Mutating a nanobody against an immunoglobulin V-set domain

Target, an immunoglobulin V-set domain-containing protein from Carnivora: MLGFYFLGHSFICQKAEVRGPEGGTLTAYCKYTSGWESYKKWWCRGKHWNSCRILVKTTGSERLMKKGQASIQDDHGIRTINMTLEELRRDDADTYRCGIEKTGKDLGYKFSVIIDPGRGPPP

Starting nanobody: EVQLVESGGGLVQAGESLRLSCAASGSISDQALMGWYRQPPGKQREGVAAILQDGETFYAESVKGRFAISKANAKNTVYLQMNSLRPEDTAVYYCKVGQGLKSYWGQGTQVTVSS

The site is mostly a face of target strands, including Thr25, Thr27, Tyr29, Lys31, Asp75, Arg79, Thr80, Asn82 and Thr84, bordered by the loop residues Gln14, Lys15, Leu64, Gly77 and Ile78. The nanobody meets it with all three binding loops (CDR1 to CDR3) and part of its framework. Numbering is sequential along each chain and follows no antibody scheme.

All structures and effects here are computed, and none is confirmed by experiment. Each mutant is built from and compared with the incumbent, the best design so far. Mutations are always in the binder.

1. Changing glutamine 31 to leucine (CDR1) and glutamate 56 to histidine (CDR2) is predicted to compromise affinity severely. In the incumbent, Gln31 hydrogen-bonds to the target backbone at Arg19 and Thr27, while Glu56 forms a salt bridge with target Lys31. Leucine has no polar group and histidine no negative charge, so either could explain why the mutant cannot be placed reliably. Both are discarded.

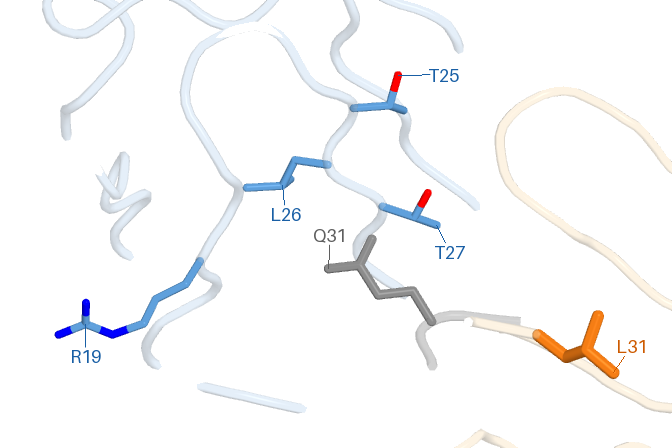
Glutamine 31 to leucine, overlaid on the earlier pose near target Arg19 and Thr27, with the old side chain gray, the new one orange and target residues blue. The close-ups each come from a single predicted structure, whose polar contacts are dashed; a bond that most other predictions lack is treated as absent in the text.

2. With leucine 52 to tyrosine and aspartate 54 to asparagine, both in CDR2, affinity probably rises above the incumbent's. Leu52 touched only target Tyr29, whereas Tyr52 also reaches Gln14, Lys31 and Thr80 and hydrogen-bonds to the last. Asn54 trades a salt bridge with target Lys15 for hydrogen bonds to Gln14. Binder Phe58 loses contact with Lys31 and Thr80, suggesting that the new ring takes over that surface. Both mutations carry forward, with the credit undivided.

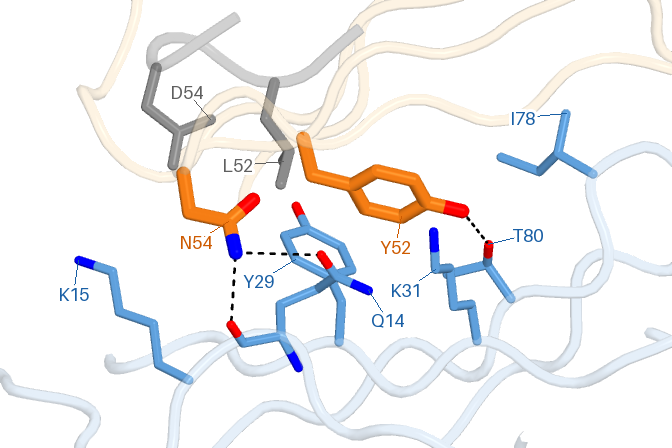
Leucine 52 to tyrosine and aspartate 54 to asparagine among target Gln14, Lys15, Tyr29, Lys31 and Thr80.

3. Introducing leucine 33 to glutamate (CDR1) and tyrosine 52 to serine is expected to lower binding sharply. Leu33 lies against target Tyr29 and Ile78, an unwelcoming place for a charge, and serine is probably too short to span the surface Tyr52 covers. No dependable pose emerges, and the incumbent stands.

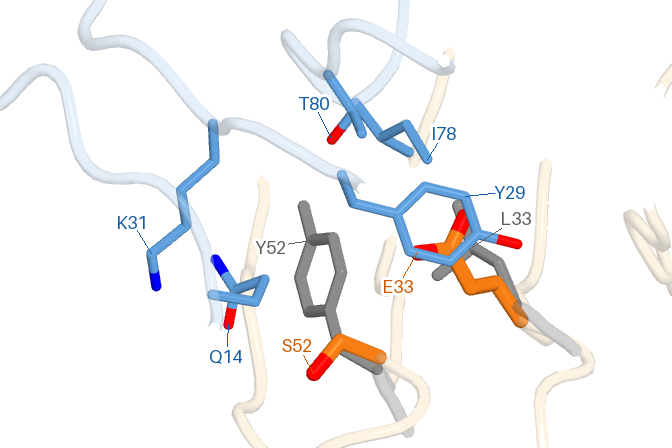
Leucine 33 to glutamate and tyrosine 52 to serine, overlaid on the earlier pose by target Tyr29, Ile78 and Thr80.

4. With glutamine 31 to proline and tyrosine 52 to phenylalanine in place, the modelled binder underperforms the incumbent. Pro31 makes no lasting contact, giving up the glutamine's hydrogen bonds to target Arg19, Thr27 and Tyr29. Phe52 still rests on target Tyr29 and Thr80, but lacks the hydroxyl to bond with Thr80 and no longer reaches Gln14 or Lys31. Either loss could be responsible, and neither mutation is kept.

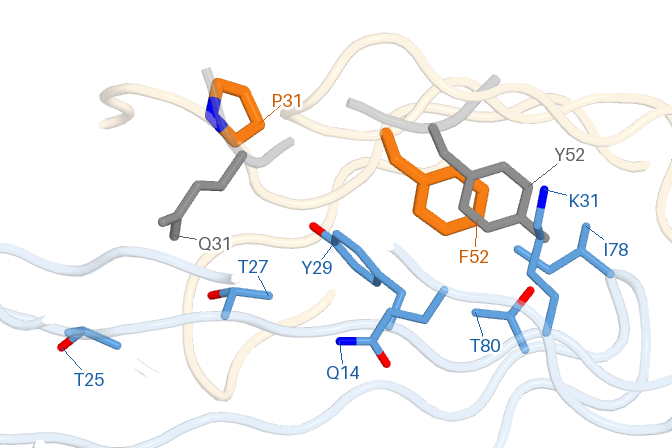
Tyrosine 52 to phenylalanine and glutamine 31 to proline near target Thr27, Tyr29 and Thr80.

5. If alanine 50 to isoleucine and phenylalanine 58 to tyrosine are applied to CDR2, predicted binding goes down steeply. Both original residues touch target Ile78, and Phe58 also lies along Gly77 and Arg79. Added bulk may crowd this loop, though the mutant's placement is too uncertain to show a clash. The pair is dropped.

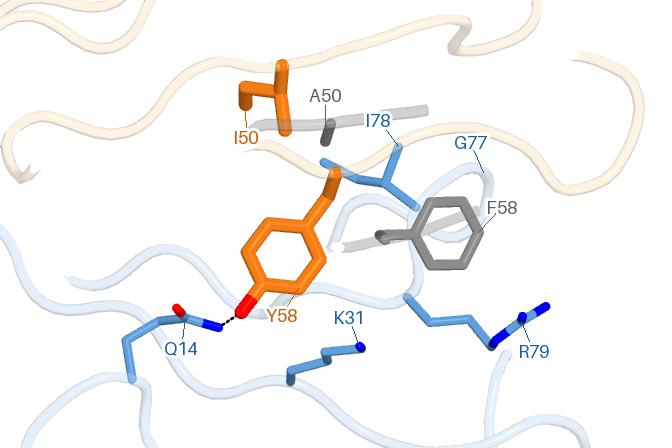
Phenylalanine 58 to tyrosine and alanine 50 to isoleucine beside target Gly77, Ile78 and Arg79.

6. Applied together in CDR1, glutamine 31 to arginine and leucine 33 to phenylalanine are predicted to be highly detrimental. Arginine brings a positive charge to where Gln31 bonds with the backbone of target Arg19, and a rigid ring may not fit Leu33's place against target Tyr29 and Ile78. With no trustworthy pose, these remain conjectures. The incumbent stays.

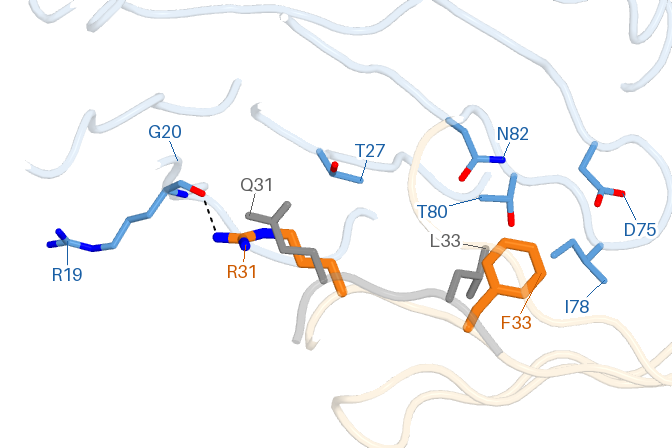
Glutamine 31 to arginine and leucine 33 to phenylalanine near target Arg19, Thr27 and Ile78.

7. The mutations leucine 33 to methionine and asparagine 54 to histidine greatly weaken predicted affinity, and are set aside. Methionine is hydrophobic like leucine, but longer and more flexible, while histidine may not reproduce Asn54's hydrogen bonds to target Gln14. The mutant finds no convincing pose, and the old contacts do not reveal which mutation is responsible.

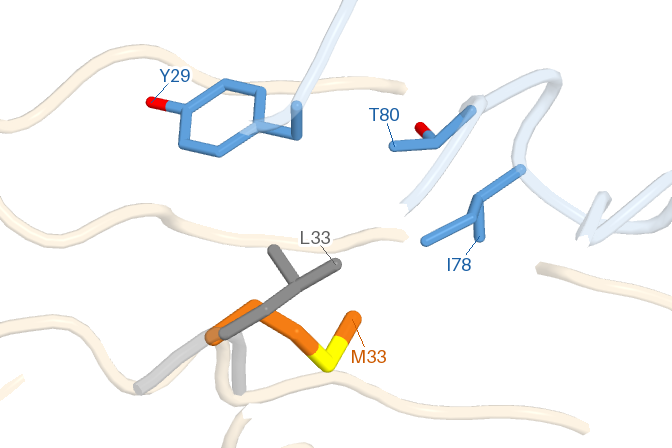
Leucine 33 to methionine beside target Tyr29, Ile78 and Thr80.

8. With tyrosine 52 to isoleucine and asparagine 54 to glycine, affinity probably sinks far below the incumbent's. Isoleucine cannot offer a hydrogen bond to target Thr80, and glycine has no side chain for target Gln14 or Lys15. Stripping CDR2 of two polar groups may explain why no clear binding mode appears. Neither mutation survives.

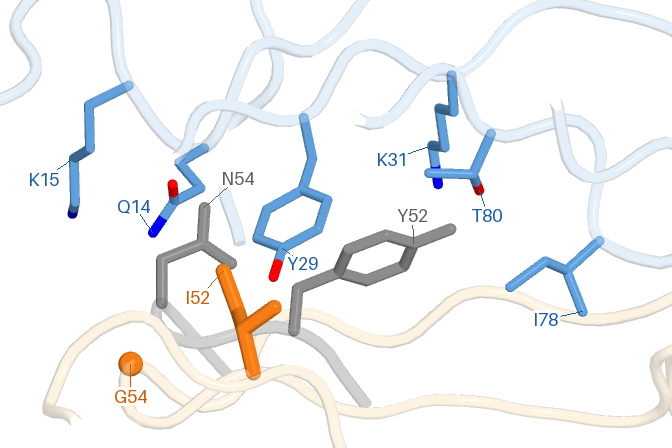
Tyrosine 52 to isoleucine and asparagine 54 to glycine near target Gln14, Lys15, Tyr29 and Thr80.

9. Introducing leucine 33 to methionine and tyrosine 52 to leucine should, by the prediction, lower binding drastically. Both positions contact target Tyr29 in the incumbent, and the mutant has no reliable pose. The starting design docked with Leu52, which casts suspicion on Met33, although position 54 also differs from the start. The incumbent is retained.

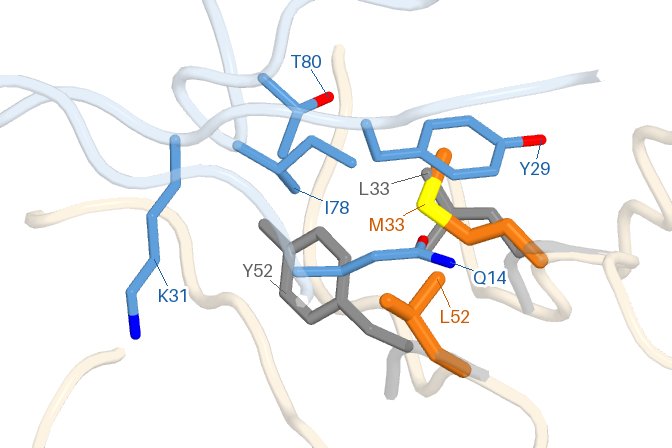
Tyrosine 52 to leucine and leucine 33 to methionine around target Tyr29, Ile78 and Thr80.

10. Carrying tyrosine 52 to tryptophan and glycine 98 to methionine (CDR3), the binder is predicted to underperform the incumbent. Trp52 covers the same target residues as tyrosine, but hydrogen-bonds to Gln14 instead of Thr80, and the backbone of binder Thr57 loses its bond to target Lys31. Met98 reaches target Asn82, where glycine only grazed Tyr29. The added bulk apparently does not repay the lost bonds, and both mutations are rejected.

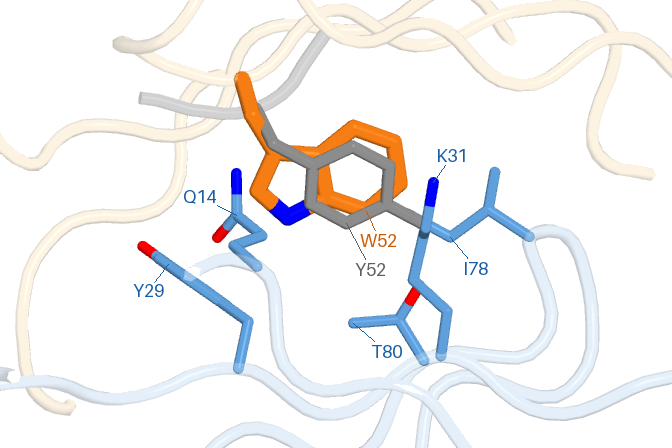
Tyrosine 52 to tryptophan among target Gln14, Tyr29, Lys31 and Thr80.

11. If glycine 100 to valine and leucine 101 to glutamate are applied to CDR3, computed binding falls a long way. Gly100 only brushes the target, while Leu101 rests on target Leu64 and Thr84. Glutamate would put a charge on that patch, near target Glu86, and branched valine may constrain the loop. The mutant cannot be positioned with confidence and is discarded.

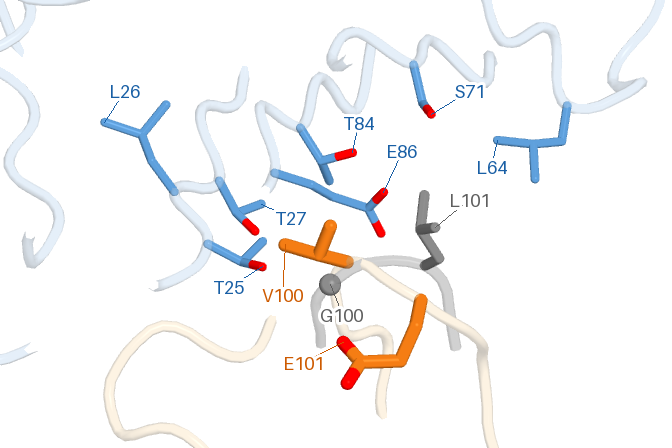
Leucine 101 to glutamate and glycine 100 to valine, overlaid on the earlier pose near target Leu64, Thr84 and Glu86.

12. Applied to the incumbent, asparagine 54 to aspartate and glutamate 56 to aspartate are predicted to be beneficial. Asp54, the starting residue restored, exchanges hydrogen bonds to target Gln14 for one to Tyr29 and still touches Lys15. Asp56 keeps the salt bridge to target Lys31 with a shorter side chain. Extra negative charge near two lysines may help, but binder Leu33 loses its packing in this model, so the contacts explain the gain only partly. This mutant becomes the incumbent.

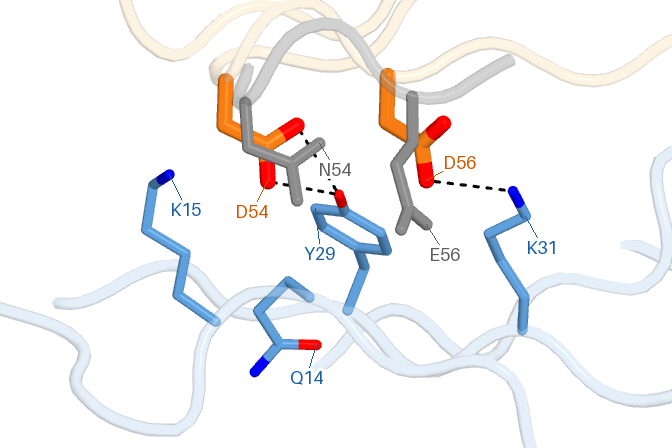
Asparagine 54 to aspartate and glutamate 56 to aspartate near target Gln14, Lys15, Tyr29 and Lys31.

13. The mutations tyrosine 52 to valine and glycine 98 to glutamine badly compromise predicted affinity. Valine lacks the reach and hydroxyl with which Tyr52 engages target Tyr29, Lys31 and Thr80. Gly98 has no persistent contact to lose, but a side chain there could reshape CDR3. No credible pose results, and the incumbent holds.

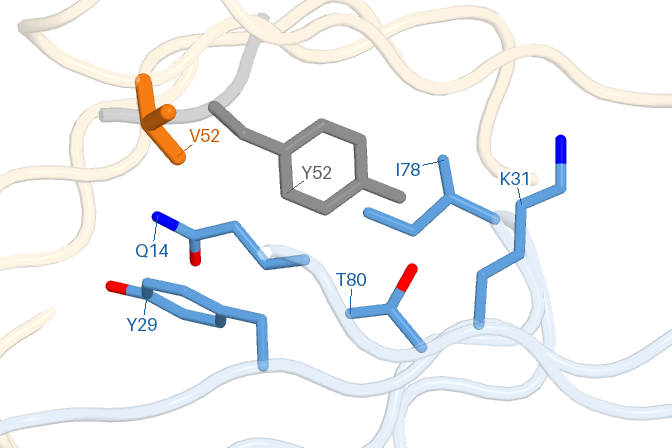
Tyrosine 52 to valine beside target Tyr29, Lys31 and Thr80.

14. With glycine 100 to phenylalanine and leucine 101 to threonine, affinity probably exceeds the incumbent's. Gly100 merely skimmed target Thr84, whereas Phe100 lays its ring on target Thr25 and hydrogen-bonds through its backbone to Asn82. The smaller Thr101 preserves leucine's contacts with target Leu64 and Thr84, and binder Gln31 gains a bond to the Thr27 backbone. The ring plausibly covers unused surface, though the two mutations are not separated. Both are adopted.

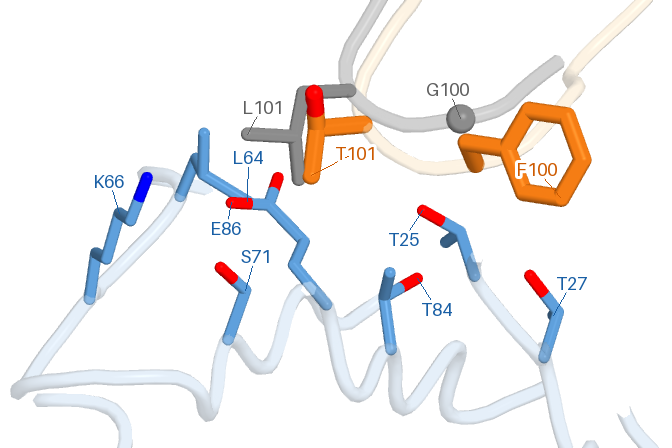
Leucine 101 to threonine and glycine 100 to phenylalanine near target Thr25, Leu64 and Thr84.

15. Introducing leucine 33 to glycine and aspartate 56 to serine is expected to lower binding heavily. Glycine removes the side chain that meets target Tyr29 and Ile78, and serine cannot form a salt bridge with target Lys31. Either loss might account for the lack of a settled pose. Neither mutation is kept.

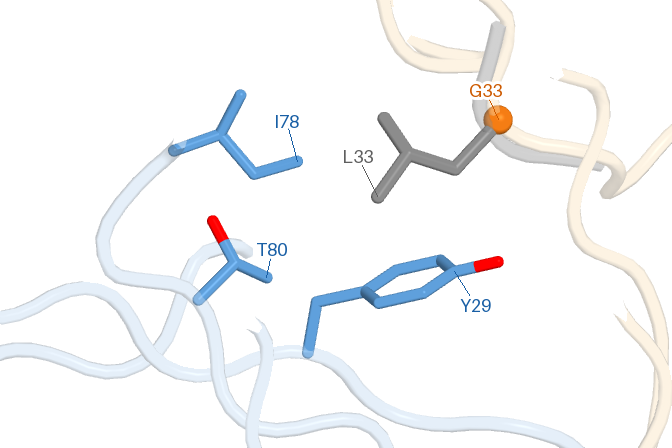
Leucine 33 to glycine, overlaid on the earlier pose beside target Tyr29, Ile78 and Thr80.

16. With tyrosine 52 to isoleucine and phenylalanine 100 to glycine in place, the modelled binder falls far short of the incumbent. Ile52 retains target Gln14 and Tyr29 but loses Lys31 and Thr80, hydrogen bond included. Gly100 gives up the Thr25 packing and the Asn82 bond, making only glancing contacts. Two parts of the interface thin at once, and the incumbent remains.

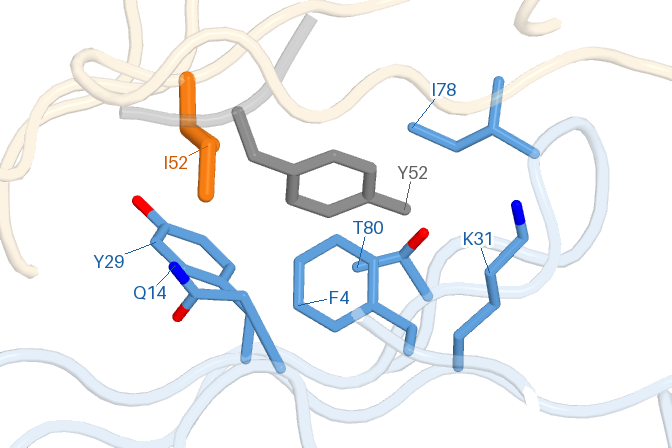
Tyrosine 52 to isoleucine among target Gln14, Tyr29, Lys31 and Thr80.

17. If aspartate 56 to glutamate and phenylalanine 100 to aspartate are applied, predicted binding drops markedly. The pose shifts, leaving Glu56 without the salt bridge to target Lys31 and Asp100 only grazing target Thr25. Glutamate made that bridge in earlier designs, so replacing the ring with a charge is the likelier cause, though this is not isolated. The mutant is rejected.

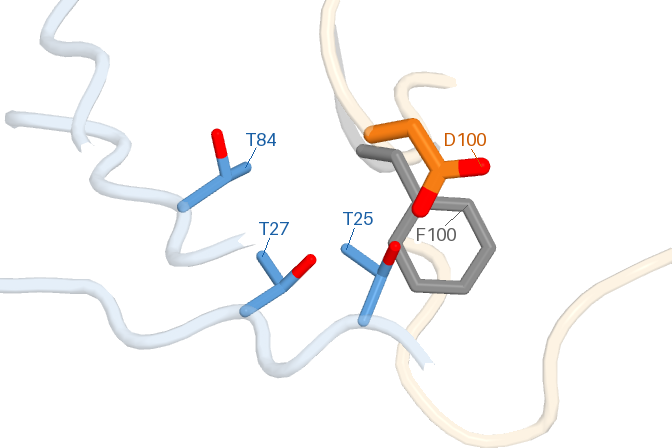
Phenylalanine 100 to aspartate near target Thr25, Thr27 and Thr84.

The best design is mutant 14, which has a confidently modelled interface and is predicted to bind far better than the start. It carries leucine 52 to tyrosine, glutamate 56 to aspartate, glycine 100 to phenylalanine and leucine 101 to threonine.

Final nanobody: EVQLVESGGGLVQAGESLRLSCAASGSISDQALMGWYRQPPGKQREGVAAIYQDGDTFYAESVKGRFAISKANAKNTVYLQMNSLRPEDTAVYYCKVGQFTKSYWGQGTQVTVSS

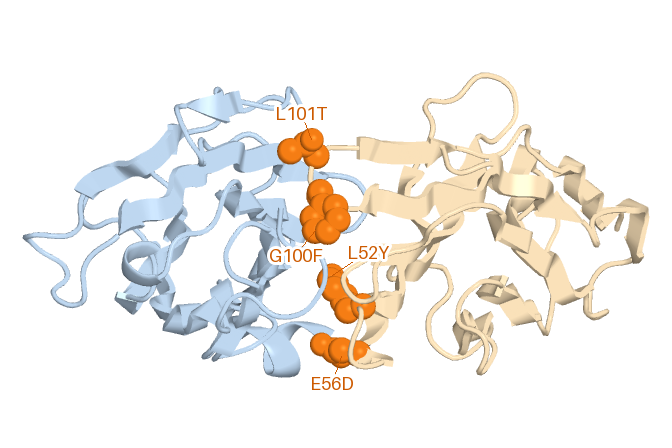
The final complex, with the target pale blue, the binder pale orange and side chains that differ from the start as orange spheres.

Against this target, the predictions favor a tyrosine at binder position 52, spanning target Gln14, Tyr29, Lys31 and Thr80 and hydrogen-bonding to Thr80. Nearby, they favor aspartates at 54 and 56, the latter paired with target Lys31. In CDR1, they favor Gln31 for bonding to the target backbone and Leu33 for packing on target Tyr29 and Ile78. Binder Ala50 and Phe58 also meet Ile78, while Tyr37 and Lys96, never varied, engage target Asp75. In CDR3, the favored pair is an aromatic ring at 100 over target Thr25 and a small, uncharged threonine at 101 against target Leu64 and Thr84.

The predictions disfavor replacing Tyr52, Gln31 or Leu33, enlarging positions 50, 58 or 98, removing the acid at 56, and placing an acid at 100 or 101. Because every mutant carries two mutations, each of these preferences is an inference from pairs.